The target was isoleucine--tRNA ligase from Nitrolancea hollandica, possibly a single domain of it.

Target sequence: MLVEIKSRPGYSVAEDRDFIVALDLTITPELHLEGLARDFVRGVQDARKNAGLKIEDTITTVYQVTGEAAEAIERFSEYIKAETLSVDLRPGTPGDGMHVEQVKVGKYPVAIGIQVTGKPKETD

Starting antibody Fv, numbered sequentially along each chain: VH: EVKLEESGGGLVQPGGSMKLSCVASGFDFSIYIINWVRQSPEKGLEWVAEIWTLTPNSVTYYAESVKGRFTISSDKSKRSVYLQMNNLRAEDTGIYFCSLYLDYFEYWGQGTLVTVSS VL: QAVVTQESALTTSPGETVTLTCRSSTGAVTYDNYPNWVQEKPDHLFTGLIGGATNRSPGVPARFSGSLIGDKAALTITGAQTDDEAIYFCALYINDQYVFGGGTKLTVL

A model of the two together, with the target as the first chain:
Amino acid sequence: MLVEIKSRPGYSVAEDRDFIVALDLTITPELHLEGLARDFVRGVQDARKNAGLKIEDTITTVYQVTGEAAEAIERFSEYIKAETLSVDLRPGTPGDGMHVEQVKVGKYPVAIGIQVTGKPKETD
Amino acid sequence: EVKLEESGGGLVQPGGSMKLSCVASGFDFSIYIINWVRQSPEKGLEWVAEIWTLTPNSVTYYAESVKGRFTISSDKSKRSVYLQMNNLRAEDTGIYFCSLYLDYFEYWGQGTLVTVSS
Amino acid sequence: QAVVTQESALTTSPGETVTLTCRSSTGAVTYDNYPNWVQEKPDHLFTGLIGGATNRSPGVPARFSGSLIGDKAALTITGAQTDDEAIYFCALYINDQYVFGGGTKLTVL
């Protein structure tokens, strides 16, 4: 298969740009799952804002989903924890006292519950 | 054993209304995206609406051709999903199926026929 | 307006391998389109076969496999059986909704 060089609308393409790598239209199974993980991160970040959490708050995150969306969350769990400040990220039914939202991860509905874990001690 | 059963179809005049039901038995359908899909000779299979029920307020989506006229809803205690169809048109004629989706359109009912004709 | 295109009809024989294809008017079919294959047998008996391009539904025989080939989704039946005679629909997730193809009538003679 011949490799095609394509530009974004309104831009010129130079031959020494890394543009070809950025224009690879092939979605691999790994890239697809990574995309789902990023969708989940956005969902939790939105839930933090809607719950009125401070930027530095750490949370427990509980999620209810099955299928490949569950696989994506499990595989990328360290990335998700870091991006959402989740000290705990586990499957289950969101419990009483949590802020609960439904988000879309790819095409999958995911119920998430978040709860502040308590403030880190100030000082030192 | 998993079972889906649609009901409520029949003959209706253009501009009329009809409510379809889908009853699930043998499992908890709450983790699925629940869909209405219709089939007609003219258009083949056409996705109509979906509902997910995992949050206190269910989230719904509709095909553009039915938006504003159809309403999907559920009653978890009865394991039922409904499709309220208003202002029906001849092009809404078809067999209406409910289908449960998570990773695939895993479960399908047998369908209920809706005929919109004078 | 997205259009999903399938072969209208294909004929095969018992024991043969046949491949059905599914194309999108909006571009190459990828895993982000969640390609699905659904079988319809007489009297509107629908069975979900494949989701997410490659994931076989529980209870579906291993002779059914899904893949992405070039710009299309594909359903391959390896060792077709007379009982596989049916209409096969492809569905692609495009712009937050599923779009079904017109279906492929598979005849097994």

All structures and effects on binding described here were computed predictions, presumably reasonable but never measured.

## Mutant 1: Three light-chain tyrosines

Following light-chain Y31F, Y34M and Y93W, the complex was predicted to be far less stable than with the starting design, which remained the current lead. Y31 had rested against target T28, P29 and H32, while Y34 hydrogen-bonded to the target's K107 backbone and Y93 to its K104. Losing both bonds may have mattered, but the mutant could not be reliably placed on the target.

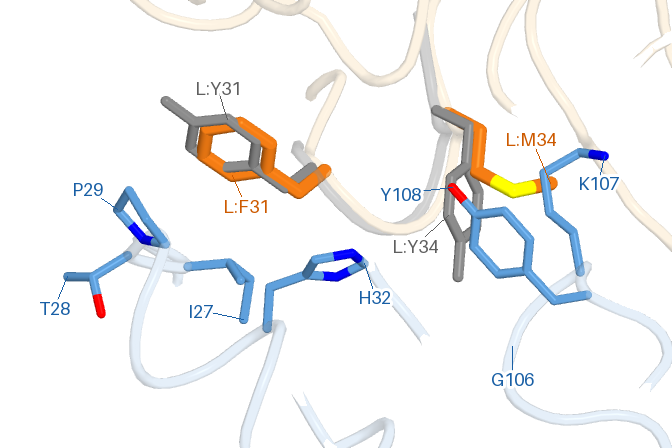
Light-chain Y34M and Y31F, overlaid on the earlier pose near target H32, K107 and Y108, with old side chains gray, new ones orange and target residues blue. The close-ups each come from a single predicted structure, whose polar contacts are dashed; the text follows the consensus of the predictions, so the two can differ.

## Mutant 2: Light-chain 93

Light-chain Y93R brought no predicted change from the current lead and was not kept. Arginine gave up the hydrogen bond to target K104 but still lay against K107. New contacts from heavy-chain W52 to target K107 and Y108 may have compensated.

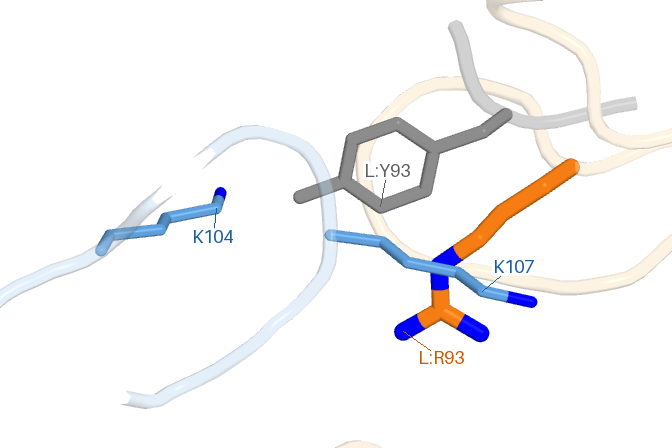
Light-chain Y93R beside target K104 and K107.

## Mutant 3: CDR-H2 and CDR-L3

Heavy-chain L54S with light-chain Y98F was likely neutral for binding, leaving the current lead unchanged. Position 54 traded packing on target A111 for a backbone hydrogen bond to Q64. F98 still met target K107, suggesting that the ring needed no hydroxyl.

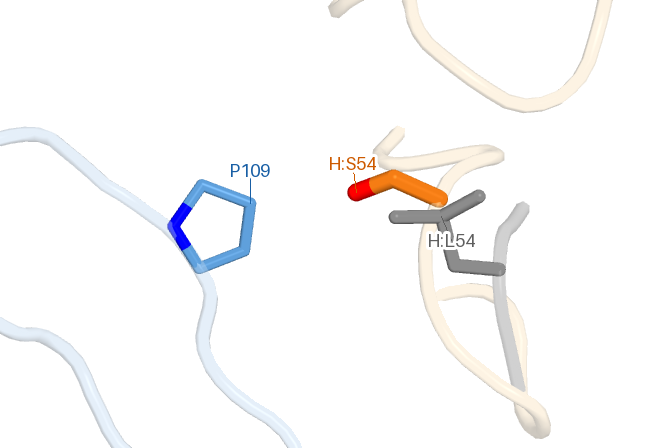
Heavy-chain L54S near target P109, with the old binder overlaid on the new pose.

## Mutant 4: CDR-H1 and CDR-H2

After heavy-chain I31L and T55P, the modelled complex was more stable, and this mutant became the current lead. Position 31 only grazed the target either way. T55 had hydrogen-bonded to target Q102; proline made a backbone bond there and also packed against Q64 and A111. Heavy-chain W52 gained contact with target Y108, and L54 with P109 and V110. The loop probably fitted the target's strands more closely, though neither mutation was tested alone.

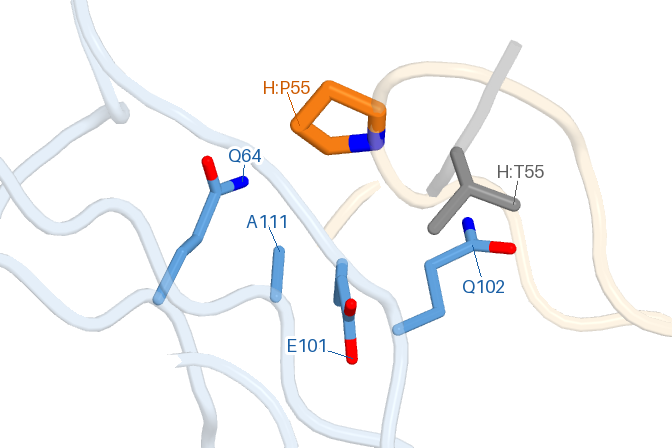
Heavy-chain T55P among target Q64, Q102 and A111.

## Mutant 5: Light-chain 30

Light-chain T30N was computed to match the current lead and was set aside. Both small polar side chains leaned on target I27, an apparently undemanding contact.

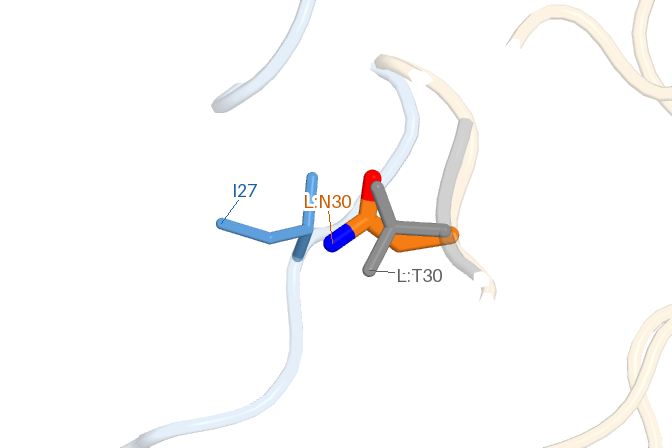
Light-chain T30N beside target I27.

## Mutant 6: CDR-H3 and CDR-L2

Heavy-chain Y101F with light-chain N55K was predicted to benefit binding, and the pair was carried forward. F101 lost tyrosine's hydrogen bond to target K107 but kept the packing. N55 had made no lasting contact, whereas lysine reached target E68 and formed a salt bridge. That charge pair was the more plausible, though unproven, source of the gain.

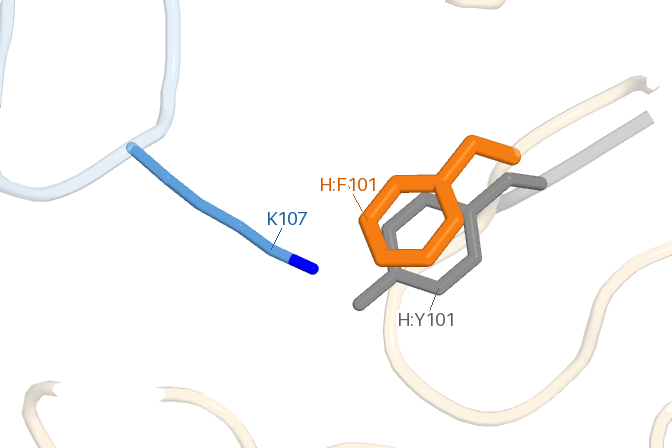
Heavy-chain Y101F beside target K107.

## Mutant 7: Light-chain 33

With light-chain N33H, the complex was predicted to be equally stable, and the current lead stood. Neither residue engaged the target persistently.

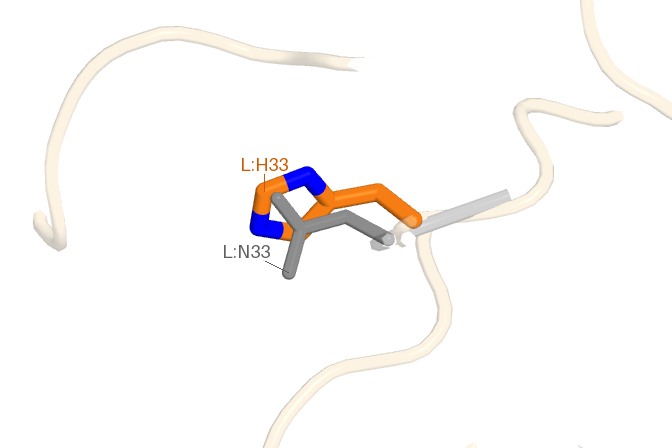
Light-chain N33H, with no target residue near enough to draw.

## Mutant 8: Heavy-chain 59

Heavy-chain V59M was a predicted regression from the current lead and was dropped. Valine had touched target Q102; methionine also reached V103 and P109. However, heavy-chain L54 lost contact with target P109 and V110, and P55 with A111. The longer side chain apparently displaced its neighbours, which a new salt bridge from heavy-chain E50 to target K104 did not offset.

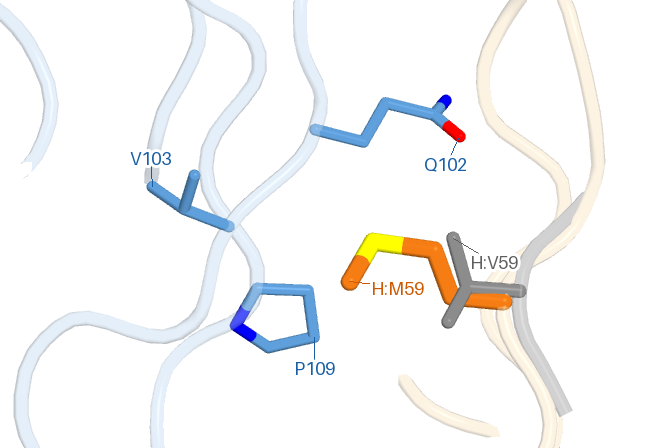
Heavy-chain V59M against target Q102, V103 and P109.

## Mutant 9: Heavy-chain 102

Heavy-chain L102S was likely beneficial for binding and gave the next lead. Leucine had by then only brushed target K107, whereas serine made a backbone hydrogen bond to Y108. Heavy-chain L31 gained a backbone bond to target T66, and W52 settled against V65 and T66. Removing bulk may have let the heavy chain sit closer.

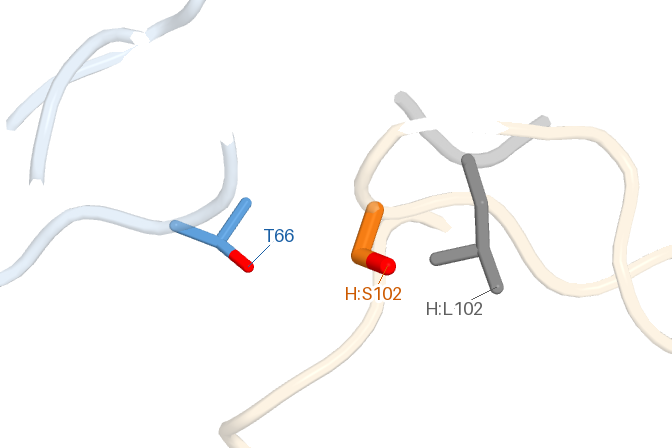
Heavy-chain L102S near target T66.

## Mutant 10: CDR-H1 and CDR-L3

Following heavy-chain I33K with light-chain Y93W and D96F, the computed complex was far less stable, and all three were discarded. No dependable pose emerged. The mutations removed the salt bridge from light-chain D96 and the hydrogen bond from Y93, both to target K104, and put a positive charge where I33 had skimmed target K107. Any of these could have contributed.

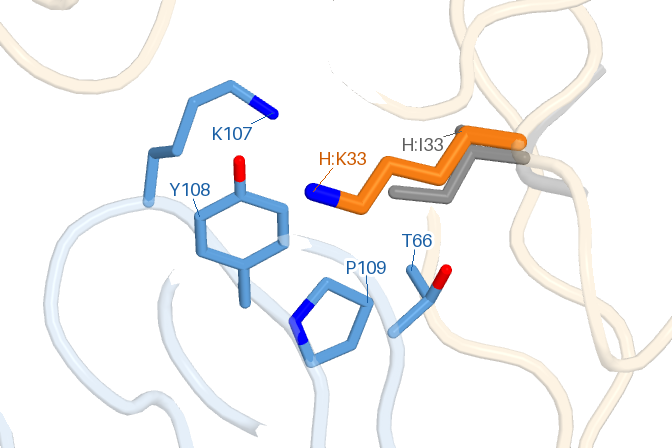
Heavy-chain I33K, overlaid on the earlier pose near target T66, K107, Y108 and P109.

## Mutant 11: Light-chain 31 and 93

Light-chain Y31Q with Y93D fell behind the current lead in the prediction and was not kept. Glutamine only skimmed target H32, giving up the ring's packing across T28, P29 and H32. D93 formed a salt bridge with target K107 but lost the bond to K104. Since Y93R had tolerated losing that bond, the missing ring at 31 was a reasonable suspect.

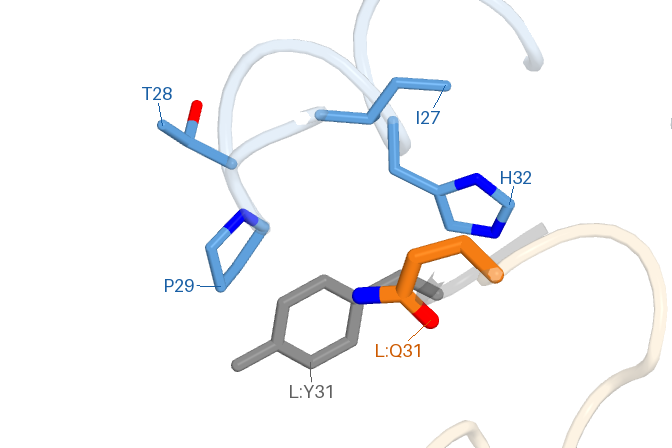
Light-chain Y31Q beside target T28, P29 and H32.

## Mutant 12: Heavy-chain 55

Heavy-chain P55K was expected to be neutral for binding, so proline stayed. Lysine kept the backbone bond to target Q102 and added one to Q64. It exchanged packing on target P94 and A111 for contact with T93 and a salt bridge to the target's D96, apparently an even trade.

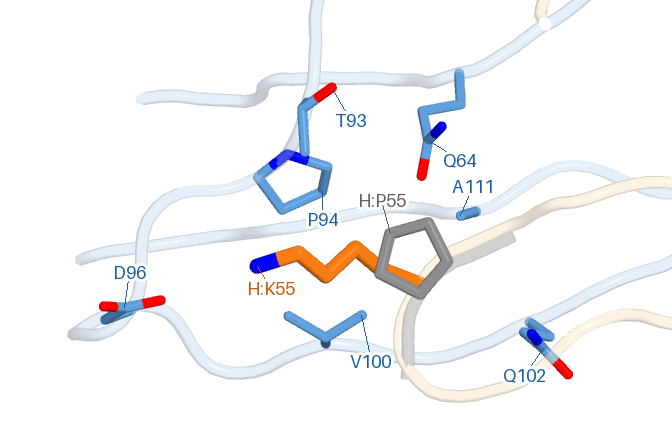
Heavy-chain P55K among target Q64, T93, P94, D96, Q102 and A111.

## Mutant 13: CDR-H3, CDR-L1 and CDR-L2

With heavy-chain D103F and light-chain Y34F and K55P, the modelled complex was far less stable, and the current lead stood. Both phenylalanines packed against the target, and F103 removed a like-charge clash with target E68. Yet D103's hydrogen bonds to target Y108 and the E68 backbone disappeared, as did Y34's to the K107 backbone and K55's salt bridges to E68 and E71. Nonpolar contact seemed a poor substitute for this network.

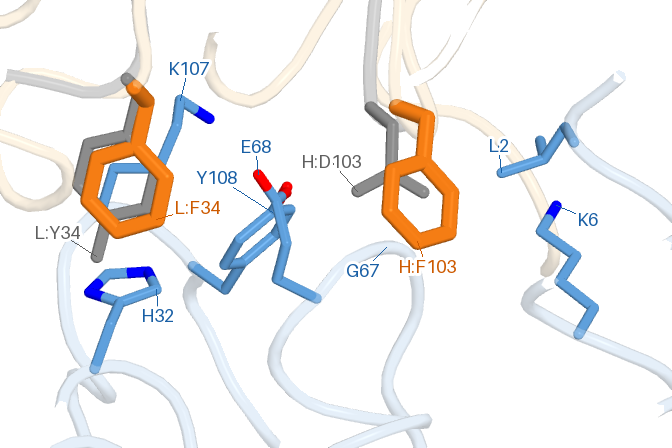
Light-chain Y34F and heavy-chain D103F near target E68, K107 and Y108, with the old binder overlaid on the new pose.

## Mutant 14: Light-chain 34 and 55

Light-chain Y34D with K55Y was a large predicted regression and was discarded. Aspartate paired with target K107, but lost tyrosine's backbone bond and most of its packing, and brought negative charge near E68. Y55 made no lasting contact, forfeiting both of lysine's salt bridges. The target's acidic helix probably faced repulsion in place of attraction.

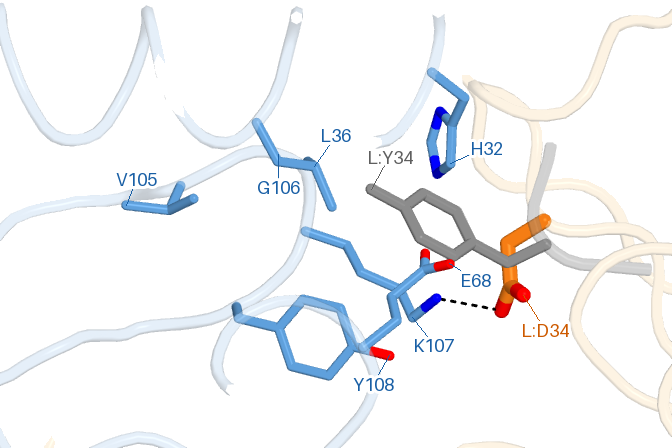
Light-chain Y34D among target H32, E68, K107 and Y108.

## Mutant 15: Heavy-chain 33 and light-chain 98

Heavy-chain I33V with light-chain Y98N was likely neutral for binding and was not adopted. Valine shed isoleucine's faint contacts, while N98 replaced ring packing on target K107 with a hydrogen bond. Neither original side chain appeared essential.

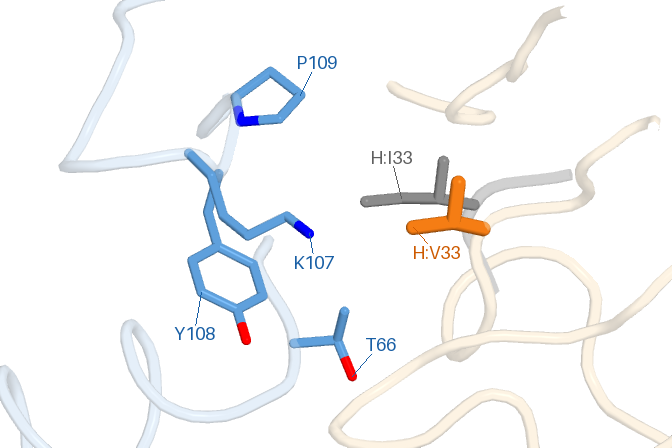
Heavy-chain I33V near target T66, K107, Y108 and P109.

## Mutant 16: CDR-H1, CDR-H2 and CDR-L1

Following heavy-chain I33G and S58D with light-chain D32G, the complex was predicted to be more stable, and this mutant became the current lead. Neither G33 nor D58 held the target, and G32 lost aspartate's hydrogen bond to target H32, so direct contacts did not explain the gain. The loops may have resettled, since heavy-chain W52 traded contact with target V65 for Y108, and T53 gained a backbone bond to Q64.

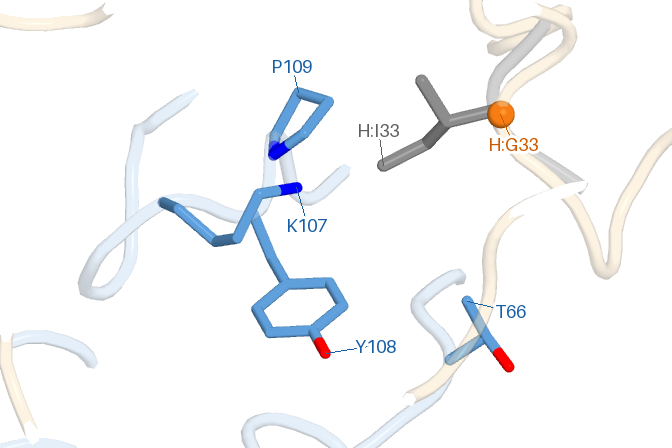
Heavy-chain I33G near target T66, K107, Y108 and P109.

## Mutant 17: Heavy-chain 52 and 54

Heavy-chain W52L with L54I was a computed step back from the current lead and was dropped. Tryptophan had spanned target T66, Y108 and P109, whereas leucine reached only P109. I54 kept most of its predecessor's contacts and added a backbone bond to target Q102, so losing the broad indole ring was the likelier cause.

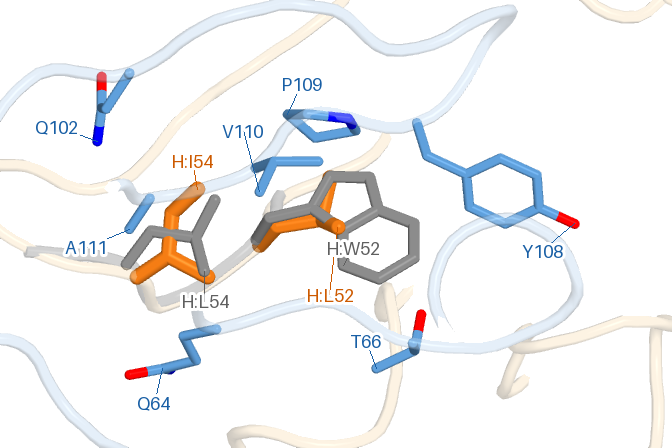
Heavy-chain W52L and L54I against target Q64, T66, Q102, Y108, P109 and A111.

## What the predictions favored

The best design was mutant 16, predicted to bind far better than the start and with a confidently modelled interface. It carried heavy-chain I31L, I33G, T55P, S58D, Y101F and L102S, and light-chain D32G and N55K.

Final sequence: VH: EVKLEESGGGLVQPGGSMKLSCVASGFDFSLYGINWVRQSPEKGLEWVAEIWTLPPNDVTYYAESVKGRFTISSDKSKRSVYLQMNNLRAEDTGIYFCSLFSDYFEYWGQGTLVTVSS VL: QAVVTQESALTTSPGETVTLTCRSSTGAVTYGNYPNWVQEKPDHLFTGLIGGATKRSPGVPARFSGSLIGDKAALTITGAQTDDEAIYFCALYINDQYVFGGGTKLTVL

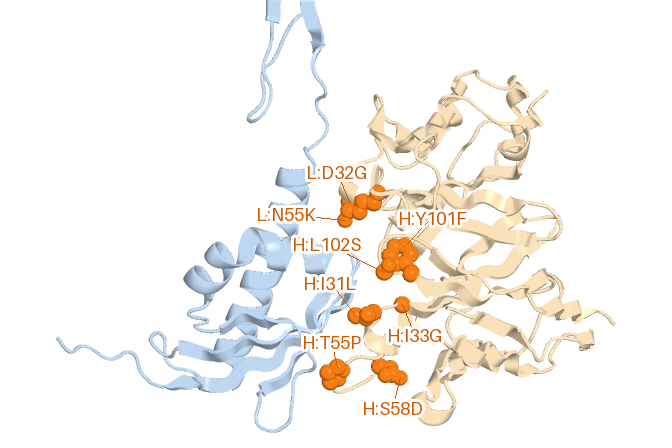
The final complex, with the target pale blue, the binder pale orange and the side chains changed from the start as orange spheres.

Target K107 and Y108 formed the centre of the site. There the predictions favored aromatic rings at heavy-chain 52 and 101, a small serine at heavy-chain 102, and tyrosine at light-chain 34 to bond with the K107 backbone. Heavy-chain L54 and P55 covered the target strand from P109 to A111, while the CDR-H2 backbone bonded to Q64 and Q102. Light-chain Y31 covered target I27, T28, P29 and H32.

Complementary charges completed the preferred interface: light-chain K55 faced target E68 and E71, light-chain D96 faced K104, and heavy-chain E50 faced K107. Light-chain 30, 33 and 98 tolerated the substitutions tried.

The predictions disfavored a longer side chain at heavy-chain 59. They also disfavored mutants that shrank heavy-chain W52, replaced light-chain Y31, Y34 or K55, or put tryptophan at light-chain 93, although each of those changes came with others and could not be blamed alone.